The target is a sulfurtransferase TusA family protein from a Nitrospirota bacterium.

Target sequence: MDDPNAHPPAATLDVLGRPCPYPIVLIKKEMEKLPAGATLKILCDSEITVEEVIPHYCEKKGYPFKAFRPKEEGQWEVYIEKK

Starting nanobody (VHH) sequence: QVQLVETGGGLVQPGGSLRLSCAASGFDLEFLGMGWARQVPGKGLEWVSYISSRGRTRYQDSVKGRFTISRDNAKSTVYLQMNSLKPEDTAVYYCATVAFAFGGDLEGGSWGQGTQVTVSS

This is the structural model for those sequences.
Amino acid sequence: MDDPNAHPPAATLDVLGRPCPYPIVLIKKEMEKLPAGATLKILCDSEITVEEVIPHYCEKKGYPFKAFRPKEEGQWEVYIEKK
Amino acid sequence: QVQLVETGGGLVQPGGSLRLSCAASGFDLEFLGMGWARQVPGKGLEWVSYISSRGRTRYQDSVKGRFTISRDNAKSTVYLQMNSLKPEDTAVYYCATVAFAFGGDLEGGSWGQGTQVTVSS
């Protein structure tokens, strides 16, 4: 997934303000709804979720992902592609 | 929903042992670091031990060599084995999904109601 803007996401999930472990609970639920090939965009402000939890989940599932910080104020946009 | 339930506390004499359990529900434990903190009478909340999602462990200096943290992801449970207990270990012990022990903060996580451990003659 080299350019997340080349393929608009099938869904956007807002988990801003959610404490661990709620972001991954919600991410897993949304990913289960998506067909193979779809991308989920996630708005997240939890560093531990973006740096440890999502990578571990995606590694186990075989899902490519990319994380971007459009601002440097502790918010991320994460894109996960369902395979 | 997300729930953490600590059990295994009680009254024990100095030198004794207890094993605490933390049963987790509403999420997969597998992807998360987990920890134990304690509320010591007359002191604030302090971290005790941490285990990463991949099994690496850390301990507060005062409990090293006496306490062992472990996890069983298949049972959604985290354990704290406490040996050679001392009166200063008396506290309410809490399990948490995130333990930021080194700043003294447990923010950003979820935790349970706690279990009382009392070490007294």

Nothing here is measured in a lab: the structures are predicted, and each outcome reflects how the prediction model rates the interface.

## Design 1: Ala99 to Glu, Asp105 to Ser

With Ala99 to Glu and Asp105 to Ser in the binder's CDR3, predicted affinity increases. Ala99 has no stable contact, whereas Glu99 rests against the target's Cys20 and hydrogen bonds to its backbone and to target Ser46. Binder Phe100 also settles against target Ile48. Position 105 makes no lasting contact either way, so the longer, polar glutamate is the likelier cause, though it is not tested alone. This design becomes the parent sequence, the base for further mutations.

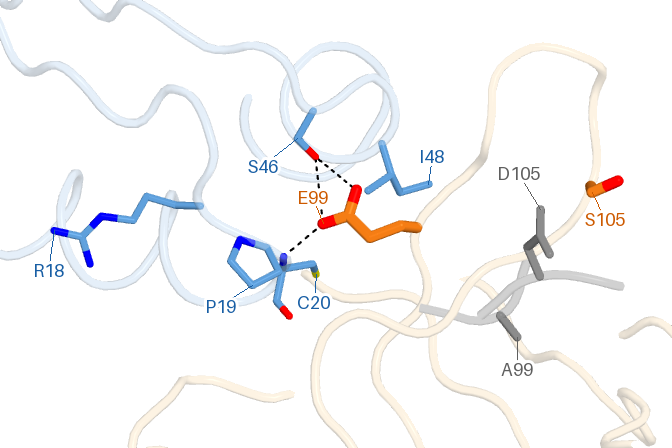
Ala99 to Glu and Asp105 to Ser, with old side chains in gray, new ones in orange, and target Arg18, Pro19, Cys20, Ser46 and Ile48 in blue. The close-ups each come from a single predicted structure, whose polar contacts are dashed; the text goes by what most predictions agree on, which may be fewer bonds.

## Design 2: Phe100 to Ser, Phe102 to Lys

Changing Phe100 to Ser and Phe102 to Lys, also in CDR3, puts the design ahead in the prediction. Ser100 gives up the contact with target Ile48, and binder Glu99 eases off target Cys20. But where Phe102 had no regular partner, Lys102 forms a salt bridge with Glu47 on a target helix. The charge pair may outweigh the lost packing. Both mutations join the parent sequence.

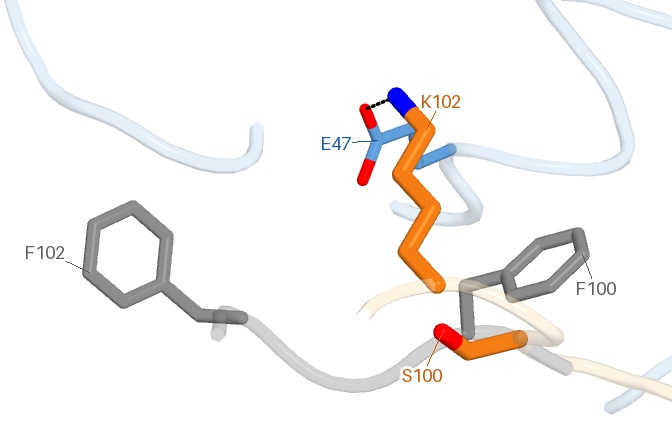
Phe100 to Ser and Phe102 to Lys, with target Glu47.

## Design 3: Ser53 to Leu, Glu99 to Leu

Ser53 to Leu in CDR2 and Glu99 to Leu in CDR3 send computed binding sharply down. The model cannot place this binder reliably. In the parent sequence, Ser53 hydrogen bonds to target His56, and Glu99 to target Cys20 and Ser46. Leucine side chains cannot make those bonds, so either loss could be responsible.

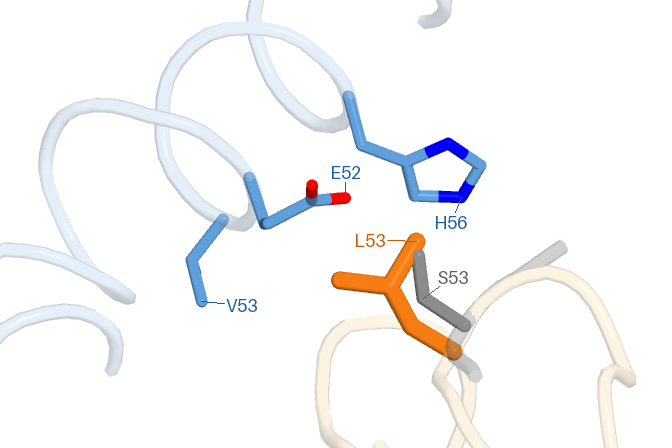
Ser53 to Leu, with target Glu52, Val53 and His56.

## Design 4: Phe27 to Tyr, Arg54 to Asn

A binder carrying Phe27 to Tyr in CDR1 and Arg54 to Asn in CDR2 is predicted to bind far more weakly, and its position is uncertain. Beforehand, Phe27 leans on target Pro21, while Arg54 lies against target His56 and pairs with Glu59. Short, neutral asparagine cannot keep that salt bridge, but this design does not separate the two mutations.

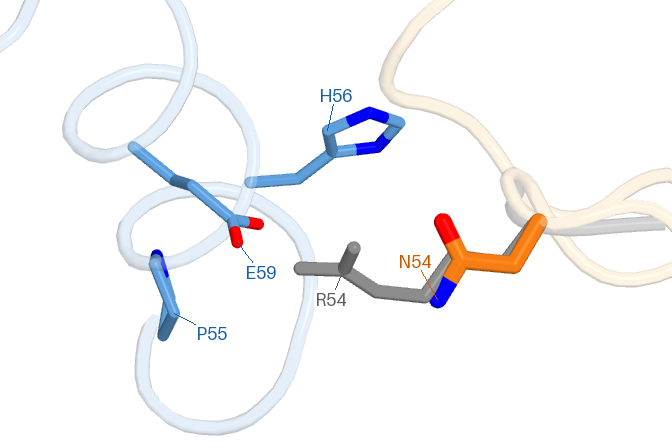
Arg54 to Asn overlaid on the parent pose, with target Pro55, His56 and Glu59.

## Design 5: Leu32 to Trp

On its own, Leu32 to Trp in CDR1 comes out far behind in the prediction. Leu32 nestles against the target's Cys20, Pro21 and Val53. Tryptophan is probably too bulky for this nonpolar spot, although there is no dependable model of the complex to confirm it.

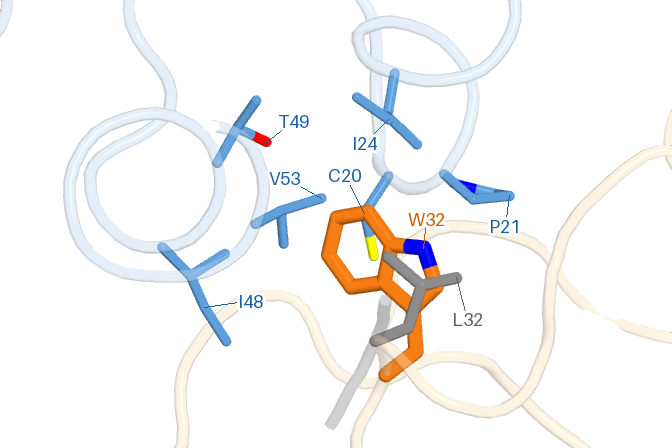
Leu32 to Trp, with target residues including Cys20, Pro21 and Val53.

## Design 6: Glu30 to Leu, Gly103 to Phe

After Glu30 to Leu in CDR1 and Gly103 to Phe in CDR3, predicted affinity decreases steeply. Glu30 forms a salt bridge with target Lys60, while uncharged Leu30 only grazes target His56. Position 103 finds no stable partner with either residue. The binder also loses Lys102's bridge to target Glu47 and Leu32's contact with target Cys20. The missing charge pairs plausibly explain the drop.

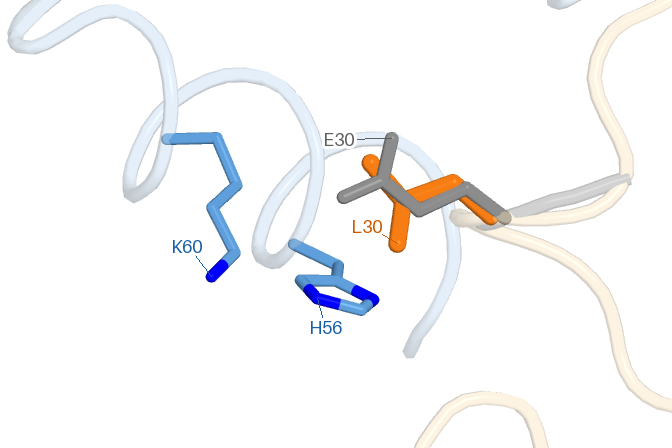
Glu30 to Leu, with target His56 and Lys60.

## Design 7: Phe27 to Tyr

Phe27 to Tyr now appears alone, and computed binding goes down by a wide margin. Tyrosine keeps the contact with target Pro21 and adds Val25, while binder Leu32 slips off target Cys20. These small shifts do not readily explain such a cost for one added hydroxyl. This mutation could by itself account for a large loss in design 4.

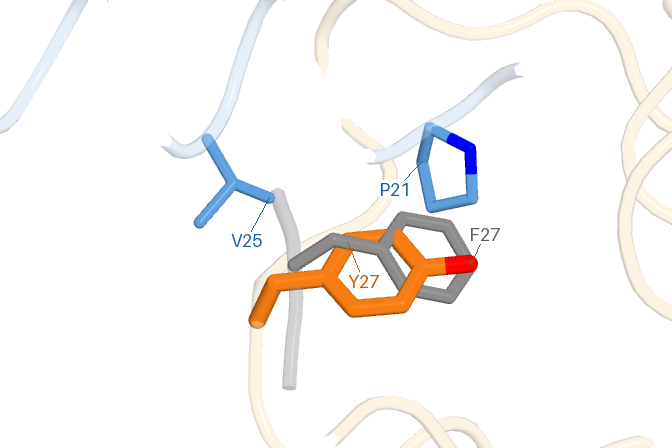
Phe27 to Tyr, with target Pro21 and Val25.

## Design 8: Val98 to Leu, Glu99 to Met

The CDR3 pair Val98 to Leu and Glu99 to Met comes out behind in the prediction. Leu98 presses against target Cys20 and Ile48, which valine only brushes. Met99, however, merely skims Ile48 and lacks glutamate's hydrogen bonds to target Cys20 and Ser46. Extra nonpolar contact seems a poor trade for those bonds.

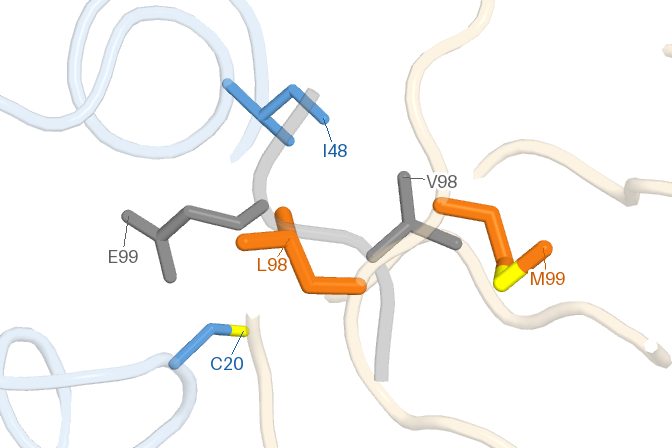
Val98 to Leu and Glu99 to Met, with target Cys20 and Ile48.

## Design 9: Leu32 to Arg

Mutating Leu32 to Arg greatly decreases predicted affinity and leaves no trustworthy pose. A long, charged side chain likely fits badly where leucine meets the target's nonpolar Cys20, Pro21 and Val53. As with tryptophan, size may be part of the problem.

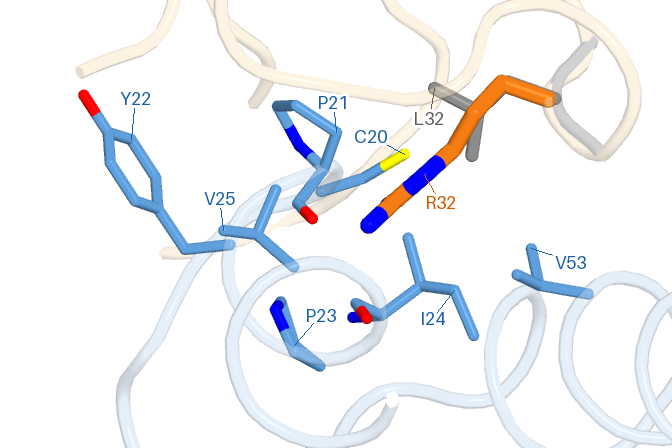
Leu32 to Arg overlaid on the parent pose, with target Cys20 through Val25 and Val53.

## Design 10: Ser53 to Lys, Ser110 to Pro

With Ser53 to Lys in CDR2 and Ser110 to Pro in CDR3, the nanobody is predicted to bind much more weakly. No convincing complex emerges. Ser110 normally hydrogen bonds to target Cys20, including backbone to backbone, and proline has neither an amide hydrogen nor a hydroxyl to donate. Lys53 may also disrupt the bond serine makes to target His56.

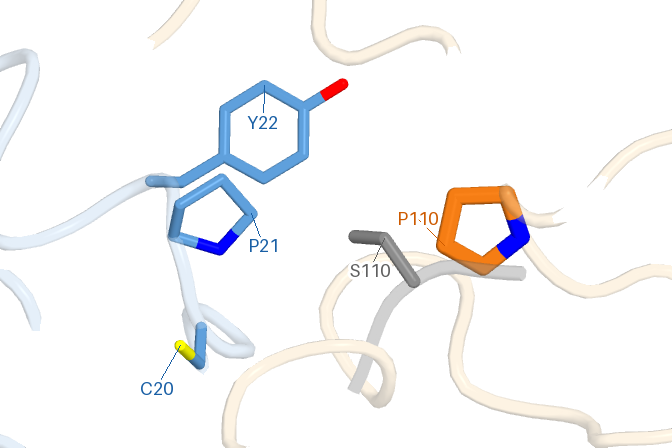
Ser110 to Pro overlaid on the parent pose, with target Cys20, Pro21 and Tyr22.

## Design 11: Gly26 to Asp, Thr97 to Ile

Gly26 to Asp in CDR1, together with Thr97 to Ile in CDR3, brings computed binding far down. Asp26 loses glycine's faint touch on target Val25. Ile97 still sits against target Cys20 and Pro21, but threonine's hydrogen bond to the Cys20 backbone is gone. Cys20 also loses its backbone bond with binder Ser110 and its contact with binder Leu32. A new backbone hydrogen bond from binder Val2 to target Tyr22 apparently cannot compensate.

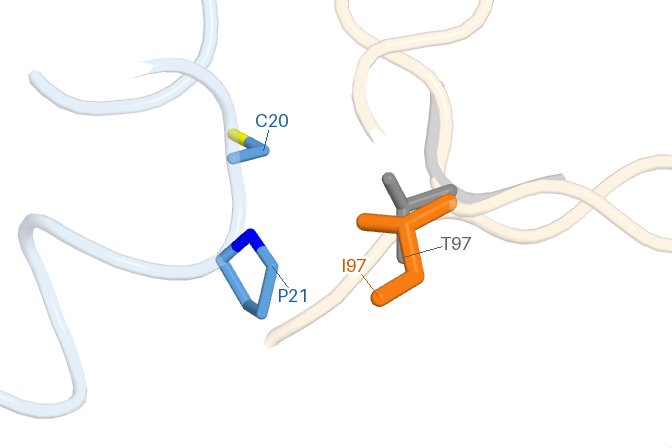
Thr97 to Ile, with target Cys20 and Pro21.

## Design 12: Glu30 to Tyr, Leu32 to Phe

Two aromatic mutations in CDR1, Glu30 to Tyr and Leu32 to Phe, land far behind in the prediction. Packing grows: Phe32 keeps leucine's partners and adds target Ile24, and binder Phe31 reaches target Val53. Yet Tyr30 forfeits the salt bridge to target Lys60, and binder Asp28, Ser53 and Arg54 lose their polar links to target Lys28, His56 and Glu59, respectively. The larger rings may nudge the binder out of register with the helices.

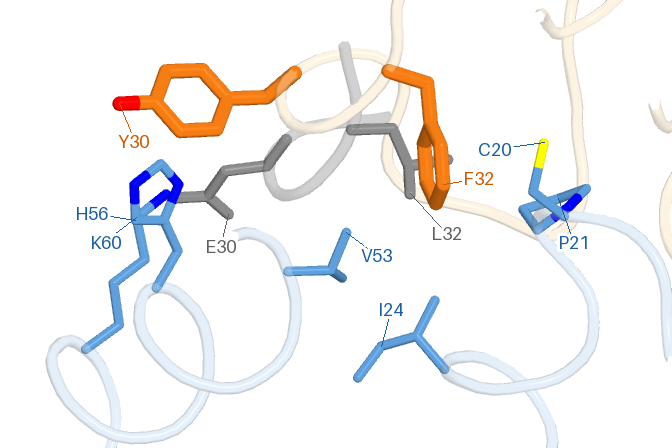
Glu30 to Tyr and Leu32 to Phe, with target Cys20, Pro21, Ile24, Val53, His56 and Lys60.

## Design 13: Phe27 to Leu, Ser53 to Lys

When Phe27 to Leu is combined with Ser53 to Lys, predicted affinity decreases heavily, and the model finds no reliable placement. Leucine removes the ring that covers target Pro21, and lysine replaces the small hydrogen bonding partner of target His56. Either could be at fault.

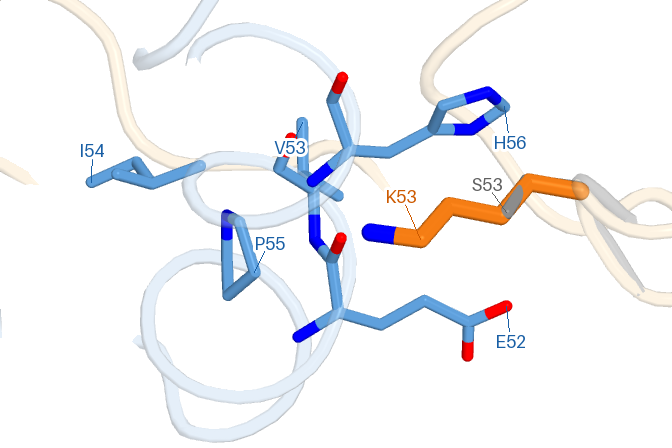
Ser53 to Lys overlaid on the parent pose, with target Glu52 through His56.

## Design 14: Ser53 to His, Thr97 to Tyr

Ser53 to His and Thr97 to Tyr give a design predicted to bind far more weakly. Its pose is too uncertain to read. Both original residues are small and hydrogen bond to the target, Ser53 to His56 and Thr97 to the Cys20 backbone, so rings may simply lack room.

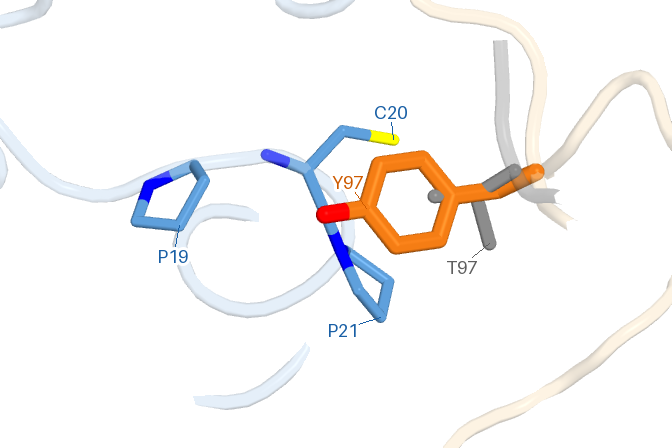
Thr97 to Tyr, with target Pro19, Cys20 and Pro21.

## Design 15: Glu30 to Leu, Glu99 to Ala

Here the mutations are Glu30 to Leu and Glu99 to Ala, and computed binding goes down sharply, with no well-defined complex. Neither new side chain can replace glutamate's polar work: the salt bridge from position 30 to target Lys60, or the hydrogen bonds from position 99 to target Cys20 and Ser46. Both losses may contribute.

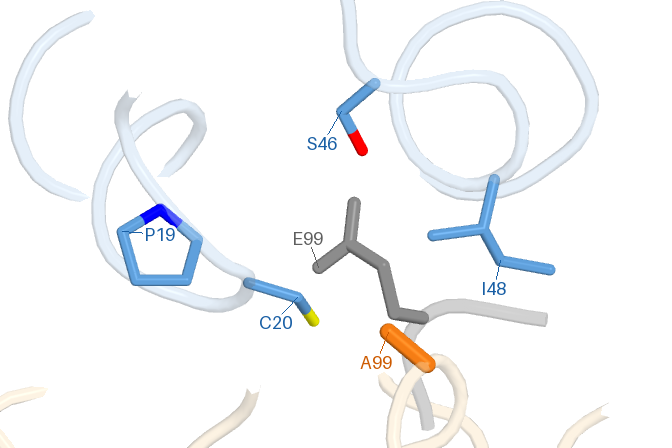
Glu99 to Ala overlaid on the parent pose, with target Pro19, Cys20, Ser46 and Ile48.

## Design 16: Leu32 to Val

With Leu32 to Val alone, the nanobody is predicted to bind more tightly. Valine keeps target Pro21 but lets go of Cys20 and Val53. The gains appear elsewhere: binder Glu30 makes a backbone hydrogen bond to target His56, while target Glu52 picks up a hydrogen bond from binder Tyr50 and close contact with Ser53. A smaller side chain may let the binder settle closer to this helix, which fits the losses in designs with Trp, Arg or Phe here. Val32 enters the parent sequence.

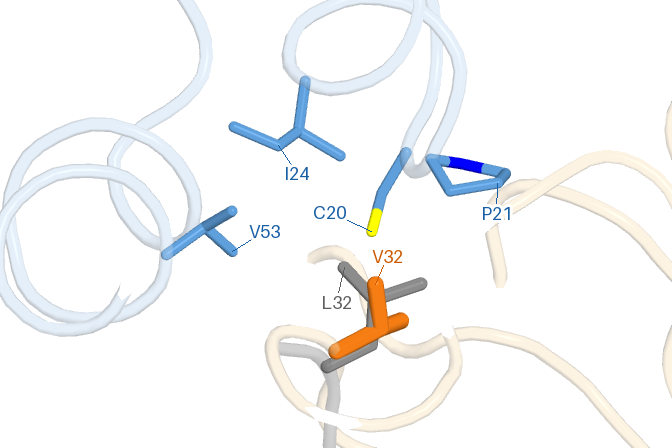
Leu32 to Val, with target Cys20, Pro21, Ile24 and Val53.

## Design 17: Gly109 to Ala, Ser110 to Gln

Gly109 to Ala and Ser110 to Gln in CDR3 leave predicted affinity essentially unchanged. Ala109 firms up glycine's light contact with target Pro19 and Cys20. Gln110 swaps serine's hydrogen bonds to Cys20 for packing against target Pro21 and Tyr22, and binder Tyr50 loses its bond to target Glu52. Gains and losses appear to cancel, and the parent sequence stays as it is.

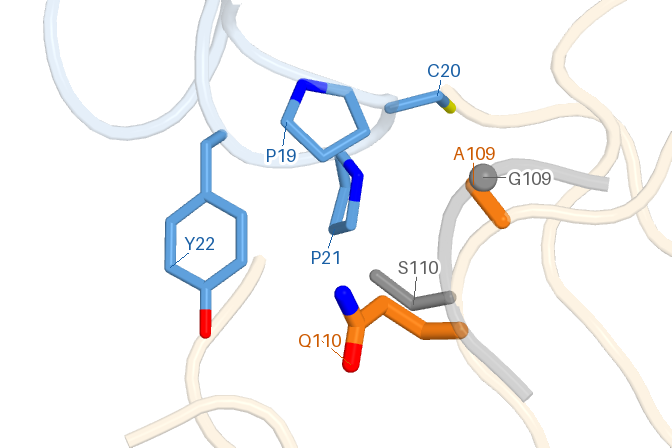
Gly109 to Ala and Ser110 to Gln, with target Pro19 through Tyr22.

## Design 18: Ser53 to His, Arg54 to Ile

In CDR2, Ser53 to His with Arg54 to Ile comes out far behind in the prediction. His53 still hydrogen bonds to target Glu52 but only rests against His56. Ile54 loses both arginine's contact with His56 and its salt bridge to target Glu59. Binder Glu30, Phe31 and Val32 also lose or change contacts, suggesting that the disturbance spreads into CDR1.

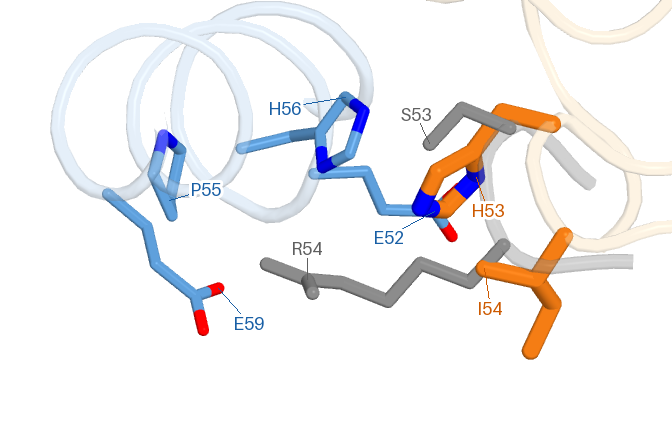
Ser53 to His and Arg54 to Ile, with target Glu52, Pro55, His56 and Glu59.

## Design 19: Asp28 to Asn, Tyr50 to Gln

Following Asp28 to Asn in CDR1 and Tyr50 to Gln in CDR2, computed binding goes down steeply, and the binder cannot be placed with confidence. Neutral asparagine cannot form aspartate's salt bridge with target Lys28, and glutamine may not reach target Glu52 as tyrosine does. Their separate costs are unknown.

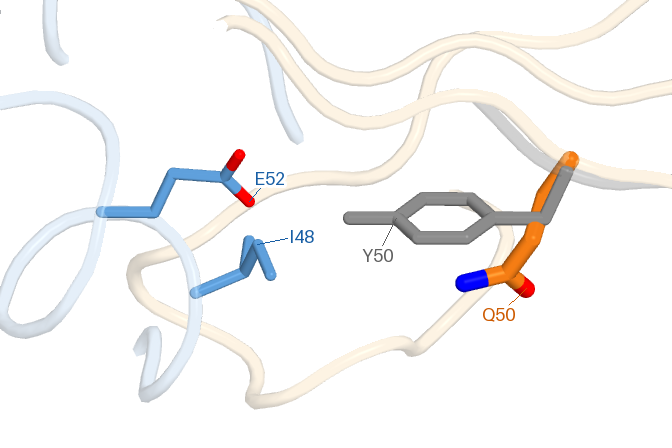
Tyr50 to Gln overlaid on the parent pose, with target Ile48 and Glu52.

## What this target wants from a binder

Design 16 is the best overall, far ahead of the starting nanobody in the prediction. It carries Leu32 to Val, Ala99 to Glu, Phe100 to Ser, Phe102 to Lys and Asp105 to Ser.

Final sequence: QVQLVETGGGLVQPGGSLRLSCAASGFDLEFVGMGWARQVPGKGLEWVSYISSRGRTRYQDSVKGRFTISRDNAKSTVYLQMNSLKPEDTAVYYCATVESAKGGSLEGGSWGQGTQVTVSS

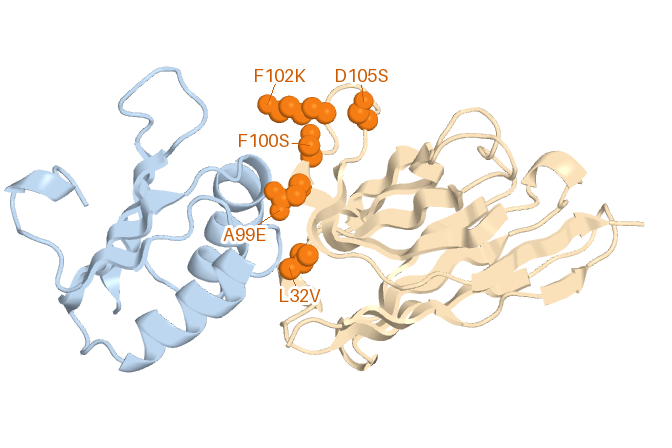
The final complex, with the target in pale blue, the binder in pale orange and the mutated side chains as orange spheres.

Around the target's Cys20 and Pro21 loop, the predictions favor hydrogen bonds surrounded by snug packing. Binder Thr97, Glu99 and Ser110 bond to the Cys20 backbone, with Glu99 also reaching target Ser46, although Gln110 paired with Ala109 does about as well. Binder Val2, Phe27 and Val32 cover Pro21. Position 27 prefers phenylalanine to tyrosine, and position 32 does best with a small nonpolar side chain.

Along the helices, the predictions favor complementary charges: binder Asp28, Glu30, Arg54 and Lys102 face target Lys28, Lys60, Glu59 and Glu47, respectively. Binder Phe31 lies against target His56, Tyr57 and Lys60. Binder Tyr50 and the small Ser53 hydrogen bond to target Glu52, and Ser53 to His56 as well.

The predictions argue against bulk at position 32 and, on the evidence of paired mutations only, against larger residues at 53 and 97, proline at 110, and neutral replacements for the charged contacts. Designs that trade salt bridges or hydrogen bonds for more nonpolar contact generally come out behind in the prediction.